Substitutions in a minibinder directed at a bacterial hemoglobin

The target is a bacterial hemoglobin from Rhodobacterales, or possibly one domain of it. Its modelled binding site is a largely helical surface that combines nonpolar and charged side chains. All structures and binding effects described here are computed predictions, not measurements.

Target sequence: MAIDDSDIRLVRKGWATAVAAADQTAQSFYANLFRIAPGTRPLFREDIDVQGRKLVETLDFIVDHLDELDTLLPAARDLAIRHTAYGVQTEHYDHVGTALITTLQDLLGRDFTDEDQAAWTRVYGTLSGQMIAATSA

Starting minibinder, 83 residues: DKTFLDKIFTEEEKSDDYPLYRLMKMIARRIYGDPNSLLAKDFKKKNGISEDDDDESDERIEAFMDFLFTPGFMFIFATLLGN

Each round modifies the incumbent, the best design so far. Target residues are identified as such; all others belong to the binder.

1. With Thr70→Gln/Gly72→Met, the binder is predicted to end up binding worse. Loop residue 70 loses its contact with target Glu46, while Met72 in helix 5 reaches target Thr58. Leu68 loses its backbone hydrogen bond to target Lys54, and Met74 leaves target Tyr86, losses that may outweigh the new packing.

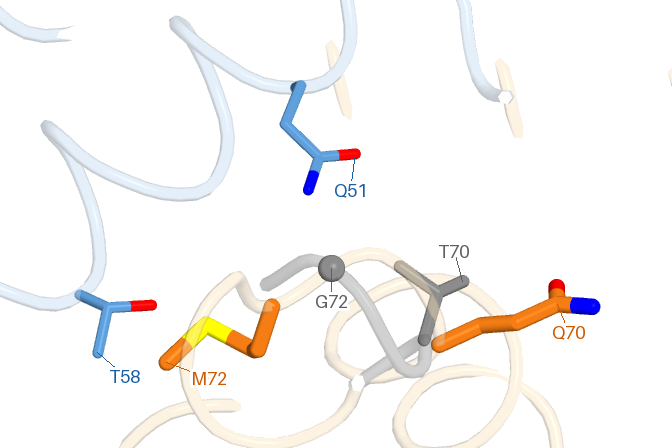
Thr70→Gln/Gly72→Met near target Gln51 and Thr58, with the old binder overlaid on the new pose (old side chains gray, new orange, target blue). The close-ups each come from a single predicted structure, whose polar contacts are dashed; some don't hold up in repeat predictions, and the text doesn't count them.

2. For Leu81→Gln/Asn83→Asp, the computed verdict is destabilizing for binding. Leu81 in helix 5 lies against target Ile62, Ala76 and Leu79, but glutamine retains only the last. Terminal Asp83 largely gives up the packing against target Tyr93 and Ser128. Greater polarity probably suits this region poorly.

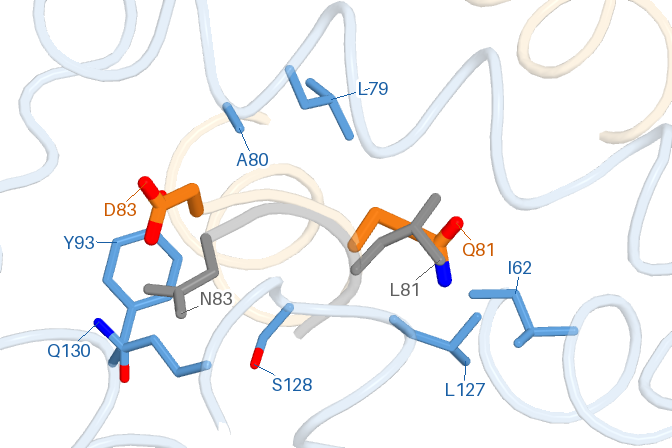
Leu81→Gln/Asn83→Asp with target Ile62, Leu79, Tyr93 and Ser128.

3. The Asp34→Asn/Ala63→Glu form is predicted to perform better than the incumbent and is carried forward. Loop residue Asn34 removes a negative charge beside target Glu57, plausibly easing repulsion, while position 63 in helix 4 makes no lasting contact in either form. Ser37 gains a hydrogen bond to target Glu57, and Thr70 gains one to target Lys54.

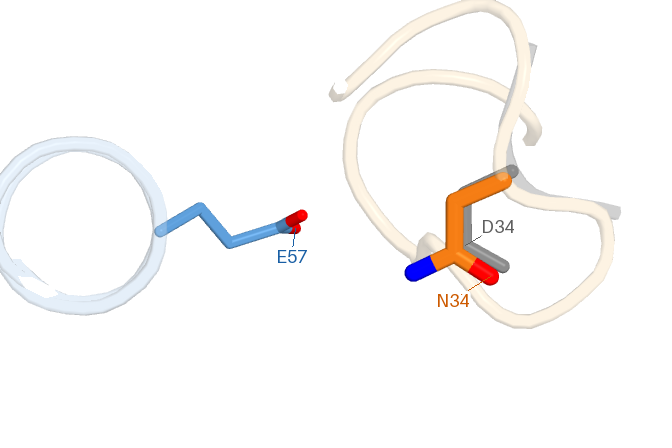
Asp34→Asn beside target Glu57.

4. With Leu68→Trp/Phe73→Thr, modelled binding comes out weaker than for the incumbent. Trp68 in helix 4 trades a backbone hydrogen bond to target Lys54 for packing and a hydrogen bond at target Thr58. In helix 5, Phe73 covers target Lys54, Leu55 and Thr58, a surface that the small threonine scarcely reaches.

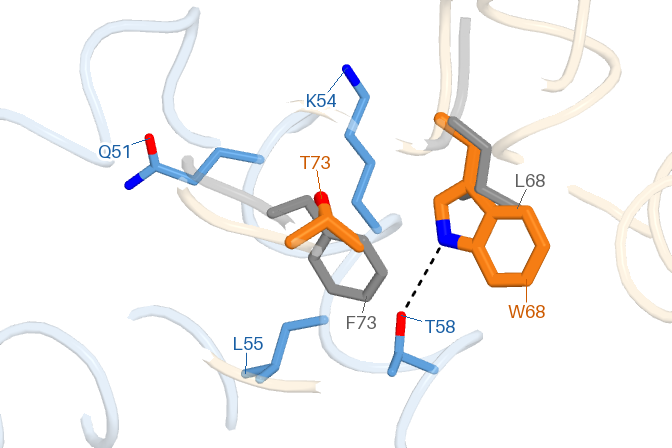
Leu68→Trp/Phe73→Thr with target Lys54, Leu55 and Thr58.

5. After Met26→Ile/Phe73→Leu, predicted binding moves neither up nor down appreciably, and the incumbent stays. Ile26 in helix 2 keeps target Phe61 but loses target Thr71, and Leu73 retains only target Lys54. Gains elsewhere, including a backbone hydrogen bond between Gly72 and target Leu43, may compensate.

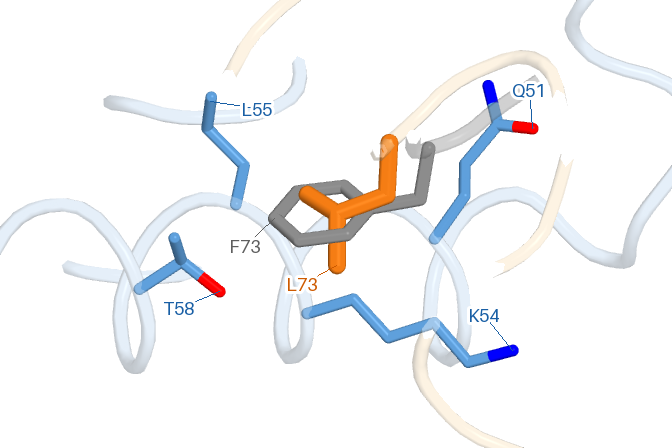
Phe73→Leu with target Lys54, Leu55 and Thr58.

6. If Glu13→Met/Gly82→Ser is introduced, binding is expected to weaken greatly. Both positions lie in loops. Methionine still touches target Arg82 but cannot preserve the glutamate's salt bridge. Ser82 presses against target Leu79 and Ala80, which glycine only grazes. Lost charge pairing, crowding or both could be responsible.

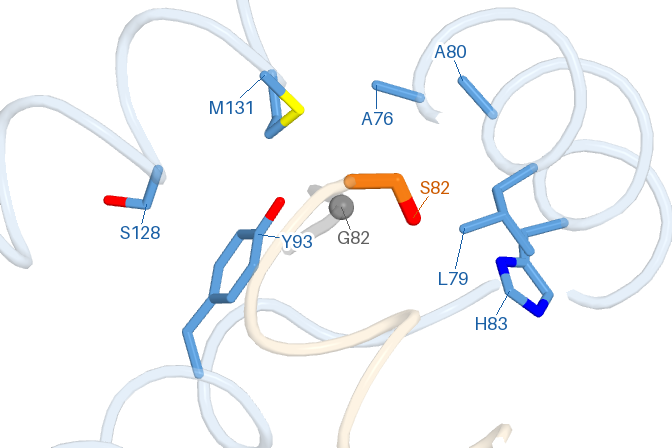
Gly82→Ser with target Ala76, Leu79, Ala80 and Tyr93.

7. As for Ile31→Met/Met74→Leu, the binder ends up binding far worse in the prediction. Residue 31 in helix 2 remains against target Glu57, whereas residue 74 in helix 5 loses target Tyr86. Leu20, Ile27 and Phe73 also shed contacts, suggesting that side-chain shape matters even when nonpolar character is conserved.

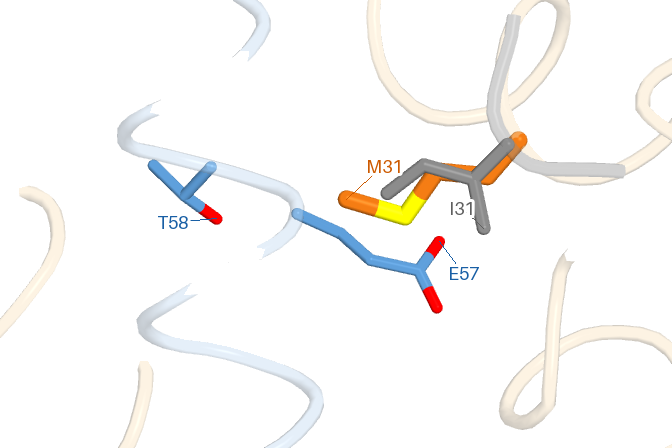
Ile31→Met with target Glu57 and Thr58.

8. For Leu39→Glu/Leu68→Lys, the predicted verdict is stabilizing for binding, and both substitutions are kept. Lys68 retains the backbone hydrogen bond to target Lys54 and adds bonds to that residue's backbone and to target Thr58. Glu39 in helix 3 still lies against target Arg53 and Lys54 and gains a backbone hydrogen bond to target Glu57. These polar contacts apparently outweigh bringing the two glutamates close.

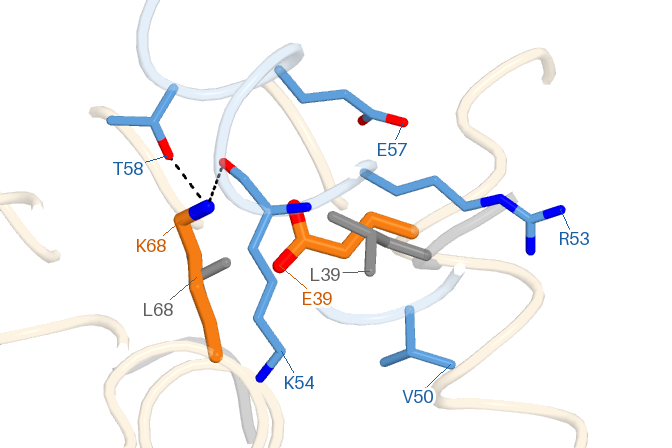
Leu39→Glu/Leu68→Lys with target Arg53, Lys54, Glu57 and Thr58.

9. Against the target, the Phe73→Tyr/Phe75→Ile form is predicted to perform far worse than the incumbent. Tyr73 gains hydrogen bonds to target Lys54 and Thr58 but leaves target Leu55. Ile75 in helix 5 loses the ring's contacts with target Thr40, Leu43 and Phe44. The new bonds seem unable to replace this packing.

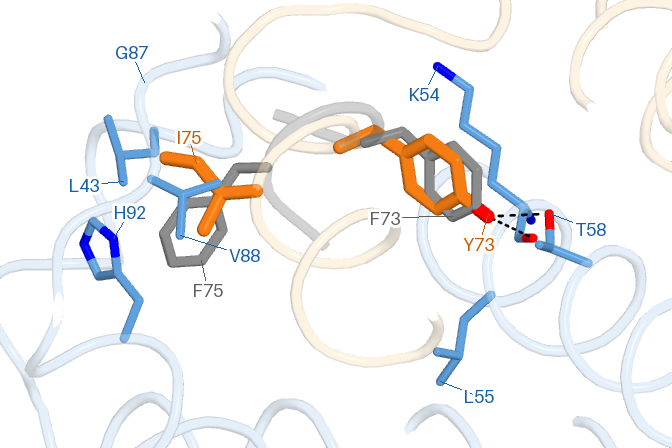
Phe73→Tyr/Phe75→Ile with target Leu43, Lys54, Thr58 and His92.

10. With Glu13→Leu/Leu81→Lys, computed binding comes out far weaker. The variant cannot be placed reliably, so its contacts are unknown. Leucine cannot form a salt bridge with target Arg82, and lysine would bring charge among target Ala76, Leu79 and Leu127; either could be costly.

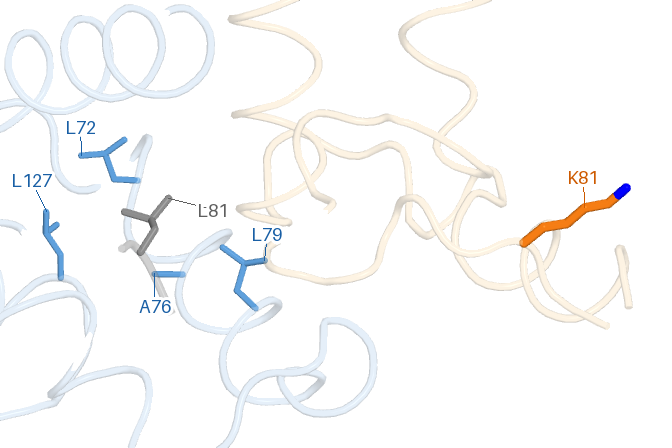
Leu81→Lys overlaid on the earlier pose, with target Leu72, Ala76, Leu79 and Leu127.

11. After Lys46→Ala/Thr70→Asp, predicted binding moves upward, and this variant becomes the incumbent. Thr70 only brushes the target, whereas Asp70 forms a salt bridge with target Lys54 and a hydrogen bond to target Gln51. These probably outweigh its proximity to the like charge of target Glu46. Position 46 in helix 3 has no lasting contact in either form, although it may still contribute.

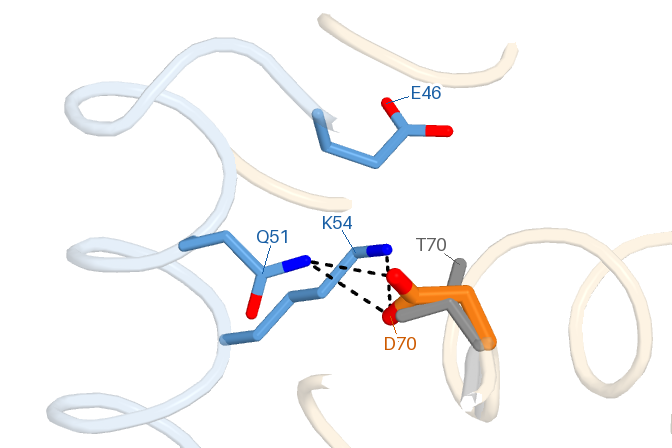
Thr70→Asp with target Glu46, Gln51 and Lys54.

12. If Leu23→Met/Leu80→His is introduced, binding is predicted to weaken sharply. Met23 in helix 2 keeps target Ala75 but loses target Phe61 and Leu72. His80 in helix 5 retains target Leu59 and adds target Phe29, though a polar ring may be unfavorable among such nonpolar neighbors. Arg30 also loses its salt bridge with target Asp60.

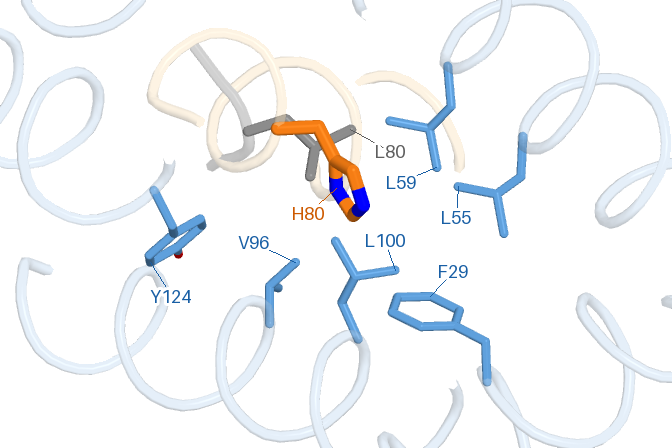
Leu80→His with target Phe29, Leu59, Val96 and Tyr124.

13. With Ile27→Arg/Asn83→Tyr, the modelled binder ends up binding far worse. No reliable arrangement emerges, so only the old contacts offer clues. Ile27 in helix 2 rests on target Phe61, and Asn83 hydrogen-bonds to the backbone of target Ala76, Thr126 and Leu127. Charge at the first site or bulk at the second could disrupt the fit.

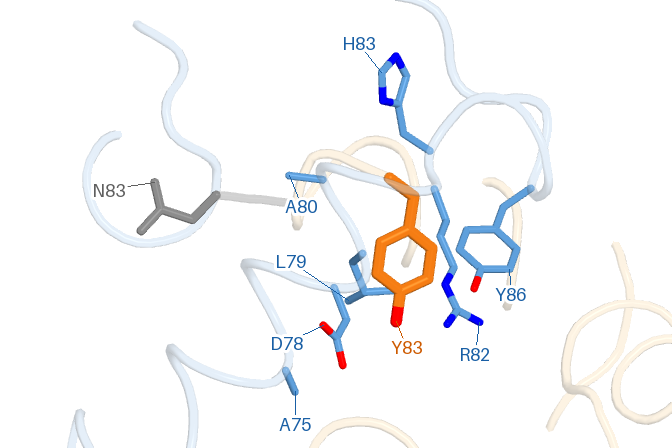
Asn83→Tyr overlaid on the earlier pose, with target Leu79, Arg82, His83 and Tyr86.

14. For Phe73→Leu/Leu81→His, the computed verdict is destabilizing for binding. Leu73 again loses target Leu55 and Thr58. His81 gains contacts, including a hydrogen bond to the backbone of target Leu72, but leaves target Ile62 and Leu127. The tolerance of Leu73 in round 5 points toward histidine as the liability, although the accompanying sequence differs.

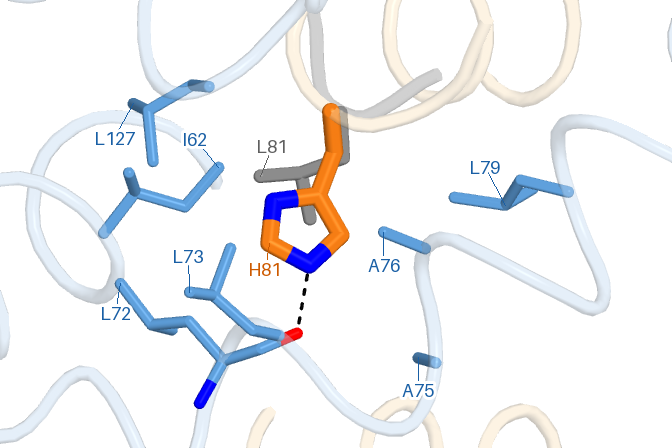
Leu81→His with target Ile62, Leu72, Ala76 and Leu127.

15. The Asp42→Glu/Leu81→Glu form is predicted to perform far worse than the incumbent. Residue 42 in helix 3 keeps its salt bridge with target Arg53 but loses the accompanying packing. Glu81 leaves target Ala76 and Leu127 and sits among target Ile62, Leu72 and Leu79, where shielding a carboxylate from water is probably costly.

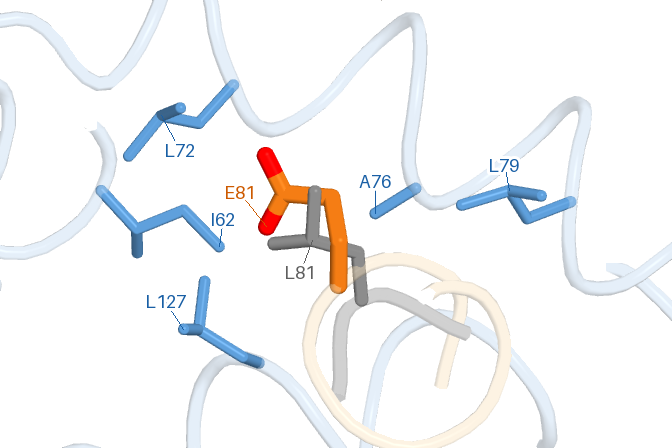
Leu81→Glu with target Ile62, Leu72 and Leu79.

16. With Ile31→Arg/Leu38→Phe, predicted binding comes out far weaker. In the incumbent, Ile31 touches target Glu57, while Leu38 in helix 3 bonds to that glutamate through its backbone and rests on target Arg53. The larger replacements may not fit, but the variant's placement is too uncertain for contacts to explain the result.

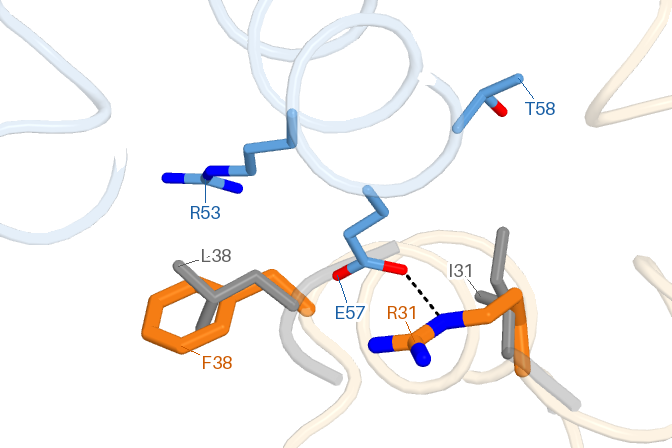
Ile31→Arg/Leu38→Phe with target Arg53, Glu57 and Thr58.

The best design overall comes from round 11 and carries Asp34→Asn/Leu39→Glu/Lys46→Ala/Ala63→Glu/Leu68→Lys/Thr70→Asp. It is predicted to bind far better than the starting design, with a confidently modelled interface.

Final sequence: DKTFLDKIFTEEEKSDDYPLYRLMKMIARRIYGNPNSLEAKDFKKANGISEDDDDESDERIEEFMDFKFDPGFMFIFATLLGN

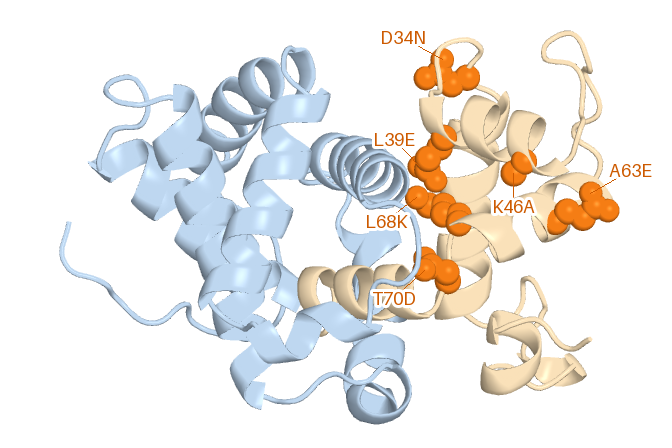
The final complex, with the target pale blue, the binder pale orange and the side chains that differ from the start as orange spheres.

The predictions favor a binder that preserves its nonpolar contacts and refines the polar ones, although paired substitutions leave each position's role an inference. In helix 5, they favor an aromatic Phe75 against target Leu43 and Phe44, Met74 against target Tyr86, and leucines at 80 and 81, alongside the untested Ile76 and Phe77. Position 73 suits phenylalanine and may tolerate leucine. In helix 2, Leu23 and Ile27 cover target Phe61, and Ile31 is best retained.

Among polar contacts, the predictions favor Glu13 opposite target Arg82, neutral Asn34 near target Glu57, Glu39, Lys68 and Asp70 around target Lys54, and a compact Asn83 at the terminus. Arg30 pairs with target Asp60 and Asp64, and Asp42 with target Arg53. The changes to avoid are polar or charged side chains at 80 and 81, loss of the acid at 13, added bulk at 31 and 38, and hydrogen bonds gained at the expense of nonpolar packing.